The target was L-threonylcarbamoyladenylate synthase from Deferribacter, possibly just one domain of it.

Target sequence: MIIYKETTQNFIKLINLSNKNNQPFIYPTDTIYGIGASYLNEEANNKIYEIKKRDKGKTFITLIGSVKQLYDLIDRSFFTNTHEKIINRFWPGSFTFIFFANKKLPNYLIQDGKIAVRLPSRKILSEAIKNTQPITSTSVNISDKKNLNDLKSIYKYFNKNIKYILAGNTSSHIPSSIIDISDIDNINVIRNPNNINFKELIR

Starting minibinder: MLSREERGEGFRREGVRELRRLLARYLRRGSFSREEKRRIAEILARAAEGNEELARRIEENERDFSDYWYLVVNGIDLIEEALR

Predicted starting complex, target first:
């Protein structure tokens, strides 16, 4: 296991090196630490399922660095001006939105024809993704246990399975909200730890 | 008798074993003693002898991190990579 200090340059280097070596990595987000890999790297993403003992029926959140990257992930025929207003209001931020997916994407990104996407507010993270490609994200835990959010605990549990870690401070312990906006006429709030009234805000 | 590189290689193998023992104790205690910190620094410096790339990477790691825990975790990885 090797640990890099969080800088934009080191994050880009870590993303490229992990992708070349088909490895996942652990990194700080604007909420908690996450585990991920380059979104099209099937081998690296399959290792995350093994390491976490995660059900293959559960998919990952996909992080983007810019809205331009969103358009490669979704079925654009369902993307409306209302979607654009929603993402412009809430992104960058701790809000994961679910869209109808681009069907050409790997199955670990897609659940029931839909994809969960977030543009994080952590500048180093979003800039590194913007200058590489989207990356997958899931919580740092095993078998639905409590999330690990400190590097010493993460090392204790993952040092044999994870090669690459980016070291940084996380400022929030609150996970993102998750809202299904795929059908804009039938918005479904799946997780709302931020207690936002999305029906009022989306009108 | 031994070249600078040959002495460094001998220390790399022994150094990794010792760093792993120190790390295992750290995971139980939560800290390094003053003596343990000095020993970690000595192991890293001696492991770098005769390998300019390893020396450069160890120095970068020392600039990036002040906590000896990072120096040990990364030191093990860097030295093992140099031994391959």

All structures and binding changes described here were computed, not measured in a laboratory.

## Round 1

The starting design was the first reference, the best design so far. Its phenylalanine 65 was mutated to tyrosine and tryptophan 69 to tyrosine. Phe65 had packed against target Ile3, Lys5 and Ala167, and Trp69 against target Ile3, Leu151, Lys152 and Tyr155.

Following these mutations, predicted binding was sharply reduced. No reliable pose emerged, though polar hydroxyls may have suited these largely hydrophobic sites poorly.

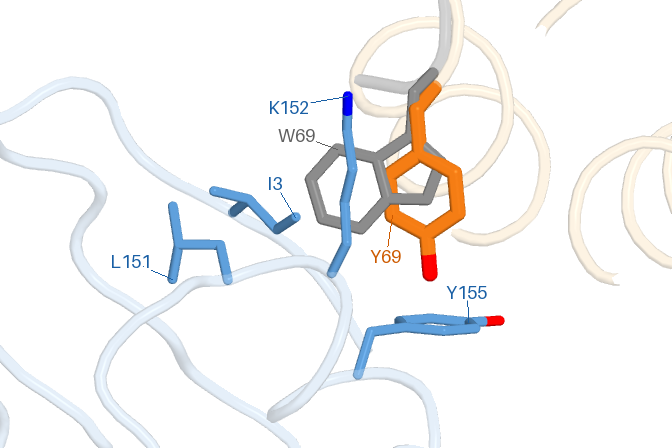
Tryptophan 69 to tyrosine, overlaid on the reference pose, with the old side chain gray, the new one orange, and target Ile3, Leu151, Lys152 and Tyr155 blue. Here and below, any dashes link polar atoms that lie close in one sampled model; a bond that most other predictions lack is treated as absent in the text.

## Round 2

Binder aspartate 77 became glycine and leucine 78 became glutamine. Both had touched target Ile2, and Asp77 had also contacted Met1, hydrogen bonding to its backbone.

With these in the binder, predicted affinity held, and the reference stayed. Gly77 only grazed the target, while Gln78 still met Ile2. The lost hydrogen bond was apparently dispensable.

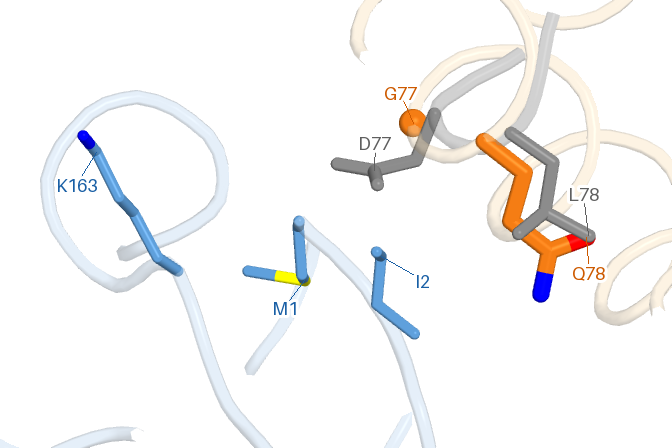
Aspartate 77 to glycine and leucine 78 to glutamine, near target Met1, Ile2 and Lys163.

## Round 3

Binder aspartate 64, which lay against target Lys5, became asparagine. Valine 73, which rested on target Ile3 and Tyr155, became alanine.

When introduced, the pair severely impaired modelled binding. The complex could not be placed confidently. Losing either a negative charge near Lys5 or valine's hydrophobic bulk could have been responsible.

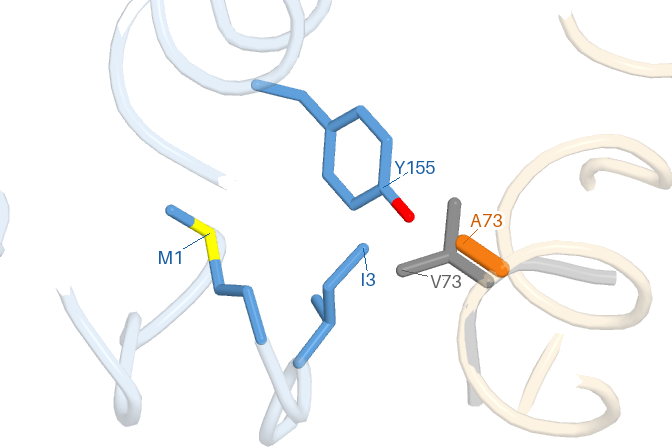
Valine 73 to alanine, beside target Met1, Ile3 and Tyr155.

## Round 4

Binder arginine 20, which had no consistent target contact, became glutamate. Tryptophan 69, set against target Ile3, Leu151, Lys152 and Tyr155, became leucine.

My read of the prediction was a large loss in affinity. Glu20 remained uninvolved, and Leu69 reached only Lys152. That lysine also lost its hydrogen bond to binder Tyr26 and its salt bridge to binder Asp67. Leucine perhaps covered too little of the patch.

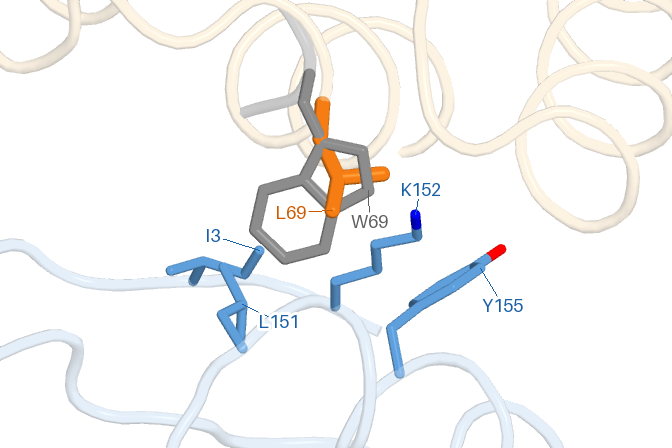
Tryptophan 69 to leucine, with target Ile3, Leu151, Lys152 and Tyr155.

## Round 5

Binder tryptophan 69 became phenylalanine and valine 73 became methionine. The original residues sat a helical turn apart, sharing target Ile3 and Tyr155.

Following this change, computed binding fell steeply. Without a dependable pose, the effects of a smaller ring and a longer neighbor could not be separated.

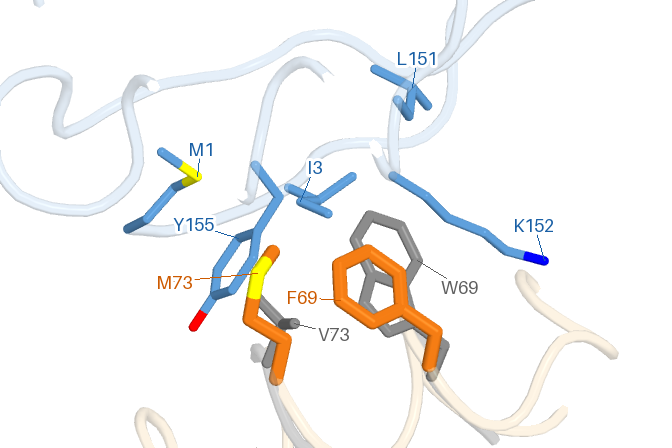
Tryptophan 69 to phenylalanine and valine 73 to methionine, with target Met1, Ile3, Leu151, Lys152 and Tyr155.

## Round 6

Binder arginine 57 became methionine and leucine 78 became alanine. Arg57 had only brushed target Ile2, while Leu78 had packed against it.

With both in place, expected affinity held, so the reference was kept. Met57 met target Tyr4, and binder Glu53 formed a salt bridge with target Lys13. However, Ala78 lost contact, and binder Asp64 and Phe65 left target Lys5. Gains and losses may have cancelled.

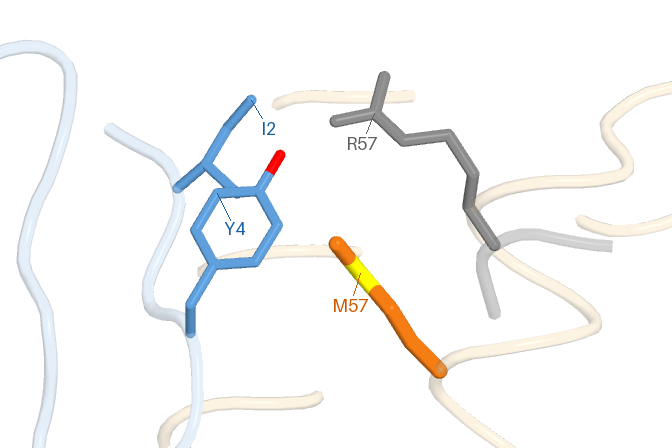
Arginine 57 to methionine, with the old binder overlaid on the new pose, near target Ile2 and Tyr4.

## Round 7

Binder aspartate 64, next to target Lys5, became glutamate. Tyrosine 70, lying on target Ile3 and Leu151, became phenylalanine.

Introduced together, they impaired predicted binding. Both retained their partners, and Glu64 added a hydrogen bond to target Asn10. Yet the binder's Asp67 salt bridge broke and its Phe65 left target Ala167, suggesting a less favorable overall fit.

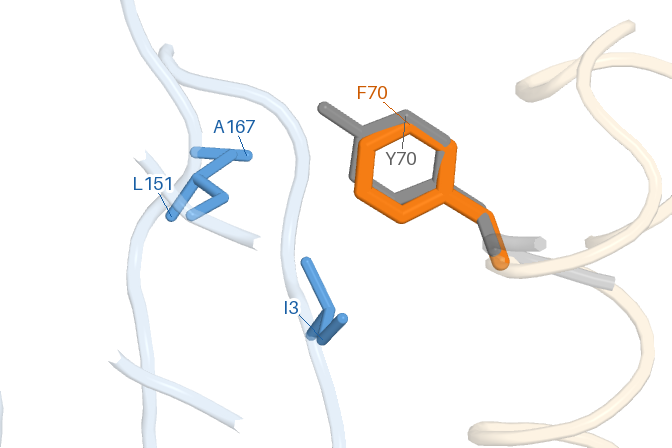
Tyrosine 70 to phenylalanine, beside target Ile3, Leu151 and Ala167.

## Round 8

Binder tyrosine 70 became tryptophan and valine 73 became phenylalanine. Both had touched target Ile3, with Tyr70 also reaching Leu151 and Val73 reaching Tyr155.

I read the computed result as a major loss in affinity. No trustworthy pose was found. Enlarging neighboring side chains on the same helical face may have crowded the target strand carrying Ile3.

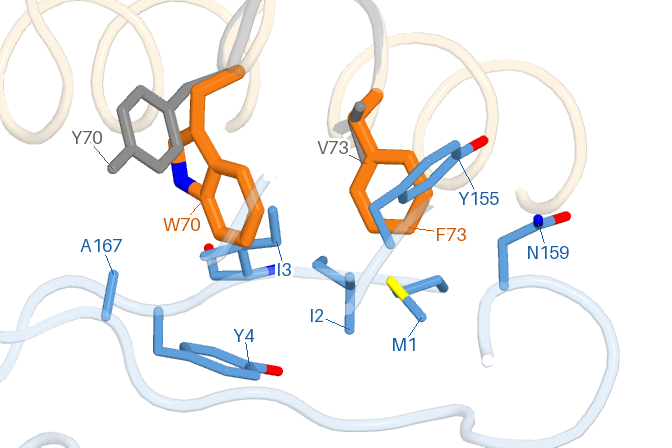
Valine 73 to phenylalanine and tyrosine 70 to tryptophan, overlaid on the reference pose, near target Ile3, Tyr155 and surrounding residues.

## Round 9

Leucine 23, in the binder's first helix, became phenylalanine, as did tyrosine 70. Leu23 had leaned on target Tyr155, and Tyr70 on target Ile3 and Leu151.

Following these mutations, modelled binding was greatly reduced, and the pose was uncertain. Phe70 had accompanied a milder decline in round 7, so a bulky ring at 23 may have added to the damage.

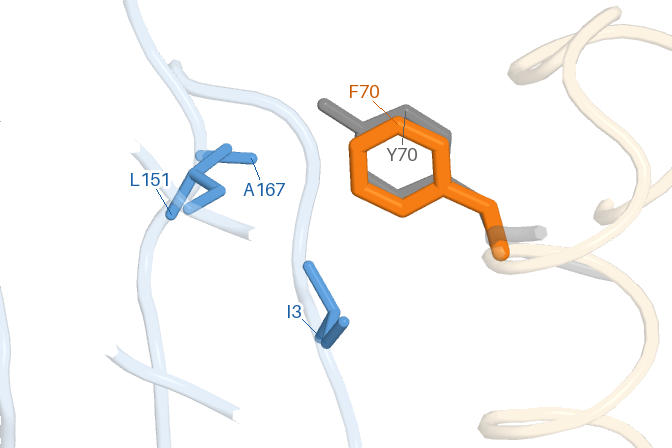
Tyrosine 70 to phenylalanine, with target Ile3, Leu151 and Ala167.

## Round 10

Binder leucine 71, which lacked lasting target contact, became tryptophan. Aspartate 77, which touched target Met1 and Ile2, became glutamate.

With this pair in the binder, predicted affinity rose, and the variant became the reference. Glu77 preserved aspartate's contacts, including the hydrogen bond to the Met1 backbone. Trp71 stayed off the target, and binder Phe65 left target Ile3. The contacts did not explain the gain.

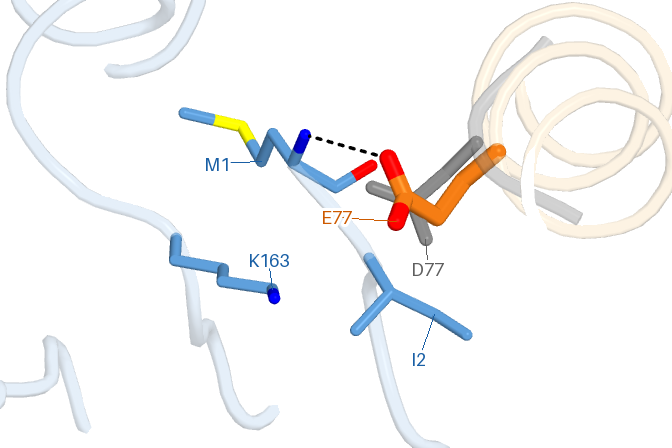
Aspartate 77 to glutamate, near target Met1, Ile2 and Lys163.

## Round 11

In the new reference, phenylalanine 65 became tyrosine and valine 73 became alanine. Phe65 had touched target Lys5 and Ala167, and Val73 target Ile3 and Tyr155.

When introduced, these mutations weakened computed binding. Tyr65 met Tyr4 and hydrogen bonded to the Lys5 backbone but left Ala167, while Ala73 no longer reached Ile3. The binder's Asp67 salt bridge also disappeared. The new hydrogen bond seemingly could not replace the lost packing.

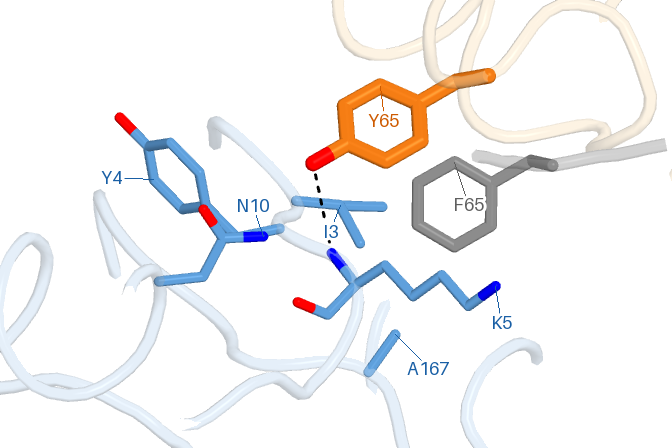
Phenylalanine 65 to tyrosine, with target Ile3, Tyr4, Lys5, Asn10 and Ala167.

## Round 12

Binder phenylalanine 65, on target Lys5 and Ala167, became histidine. Leucine 78, by then only skimming target Ile2, became tyrosine.

My reading of the model was a steep drop in affinity. His65 hydrogen bonded to the target's Ile3 backbone, and Tyr78 packed against Ile2. But the Ala167 contact vanished, and binder Asp64 and Asp67 lost their lysine partners. A polar ring may have been a poor substitute in this loop.

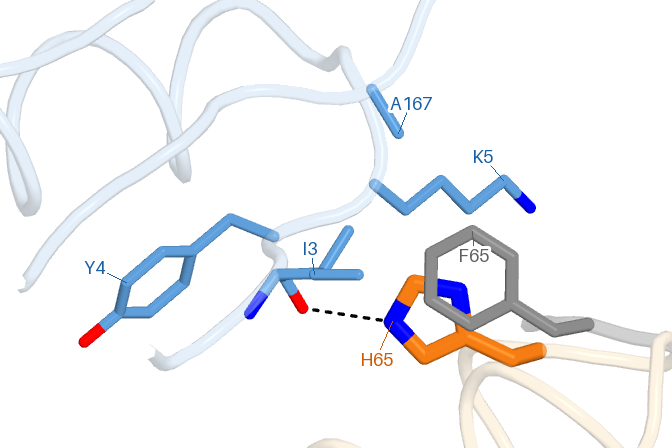
Phenylalanine 65 to histidine, with target Ile3, Tyr4, Lys5 and Ala167.

## Round 13

Binder arginine 57, which grazed target Ile2, became isoleucine. Valine 73, against target Ile3 and Tyr155, became phenylalanine.

Following the change, predicted binding was much reduced, with no convincing pose. Phe73 had also featured in round 8's decline, hinting that this site had little spare room.

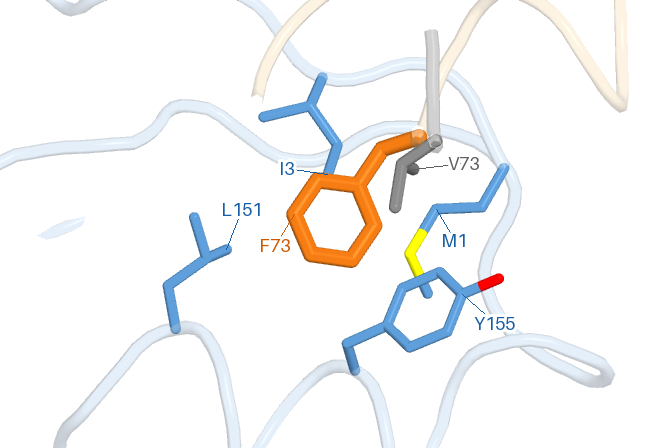
Valine 73 to phenylalanine, with target Met1, Ile3, Leu151 and Tyr155.

## Round 14

Binder phenylalanine 65 became leucine and leucine 78 became isoleucine. The former had contacted target Lys5 and Ala167, the latter just the edge of target Ile2.

With these in the binder, expected affinity fell heavily. Ile78 remained marginal, Leu65 kept only Lys5, and binder Asp64 and Asp67 again lost their lysines. Hydrophobicity alone seemed insufficient at 65, where phenylalanine's flat shape may have mattered.

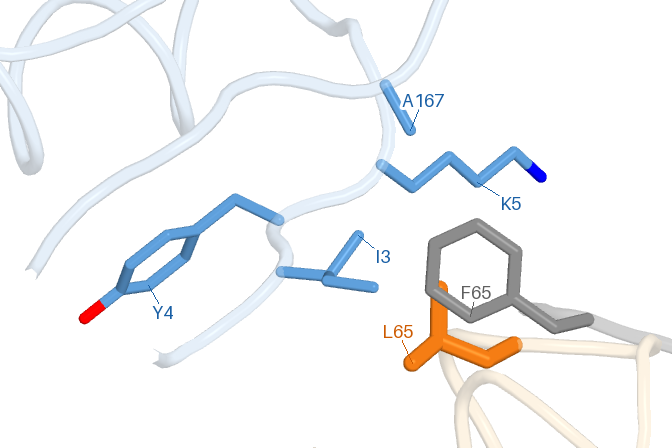
Phenylalanine 65 to leucine, with target Ile3, Tyr4, Lys5 and Ala167.

## Round 15

Binder tryptophan 69 became phenylalanine and tyrosine 70 became isoleucine. Both had touched target Ile3 and Leu151, and Trp69 also Lys152 and Tyr155.

Introduced together, they improved modelled binding and were carried into a new reference. Phe69 kept Leu151, Lys152 and Tyr155, while Ile70 held Ile3. Binder Phe65 gained target Ile3 and Tyr4, although the Asp67 salt bridge was lost. The smaller side chains may have let the loop settle against the target strand. Phe69 had fared badly alongside Met73 in round 5, so its value probably depended on its neighbors.

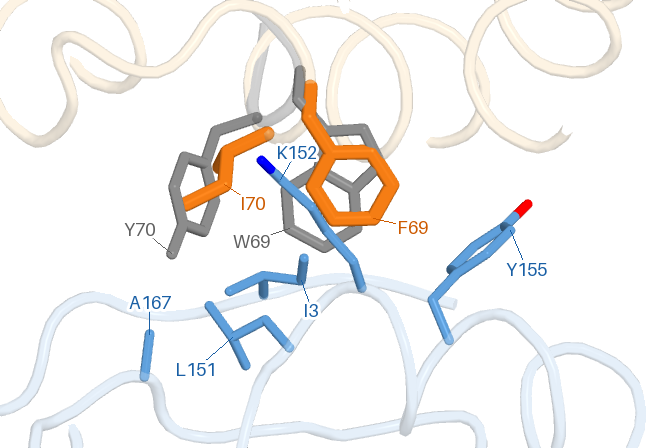
Tryptophan 69 to phenylalanine and tyrosine 70 to isoleucine, with target Ile3, Leu151, Lys152, Tyr155 and Ala167.

## Round 16

Binder asparagine 74 became aspartate and leucine 78 became glutamine. Asn74 had packed against target Ile3 and hydrogen bonded to its backbone, while Leu78 had lightly touched target Ile2.

I took the prediction as a large loss in affinity. Asp74 kept a backbone hydrogen bond but lost the packing, and Gln78 stayed peripheral. Since Gln78 had been tolerated in round 2, the likelier cause was placing a charge against this hydrophobic strand.

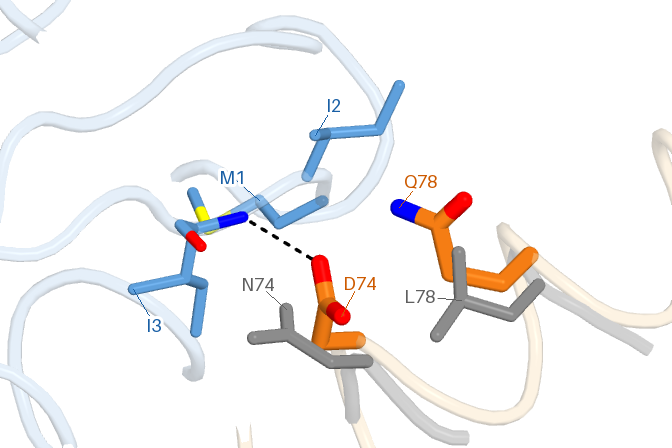
Asparagine 74 to aspartate and leucine 78 to glutamine, beside target Met1, Ile2 and Ile3.

## Round 17

Binder serine 3 became arginine and asparagine 61 became threonine. Neither had made persistent contact with the target.

Following these mutations, predicted binding was enhanced, and both were kept. Neither new residue engaged the target, though binder Leu78 regained its packing on target Ile2. Any effect was presumably indirect.

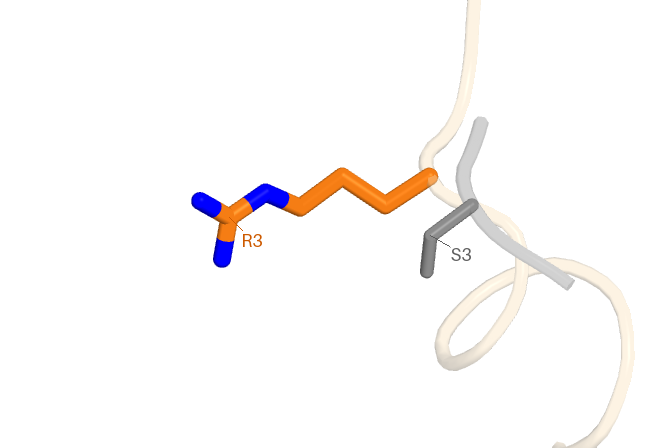
Serine 3 to arginine, with no target residue near enough to show.

## What the predictions favored

The best design combined the mutations from rounds 10, 15 and 17. It had a confidently modelled interface and far better predicted binding than the start.

Final minibinder: MLRREERGEGFRREGVRELRRLLARYLRRGSFSREEKRRIAEILARAAEGNEELARRIEETERDFSDYFIWVVNGIELIEEALR

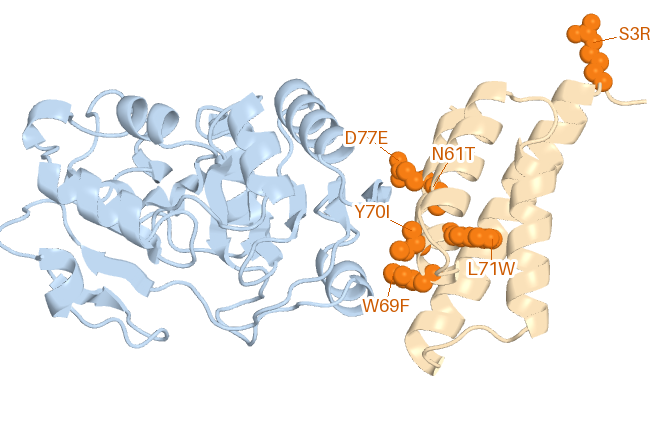
The final complex, with the target pale blue, the binder pale orange and the mutated side chains as orange spheres.

Because mutations came in pairs, preferences at single positions remained inferences. The predictions favored close hydrophobic packing across the target's first strand, around Ile3, and the helix bearing Leu151, Lys152 and Tyr155. On the binder, this meant phenylalanine at 65, phenylalanine at 69 paired with isoleucine at 70, and compact valine at 73, with Leu23 and Leu27 against target Tyr155 and Tyr26 against target Lys152. Neutral Asn74 bonded to the target's backbone, and Asp64 lay beside target Lys5. Positions 77 and 78 appeared more forgiving, and the Asp67 salt bridge was not essential.

The predictions argued against replacing the binder's Phe65, shrinking or enlarging Val73, putting leucine at 69 or adding a negative charge at 74. Extra hydrogen bonds did not appear to compensate for lost packing.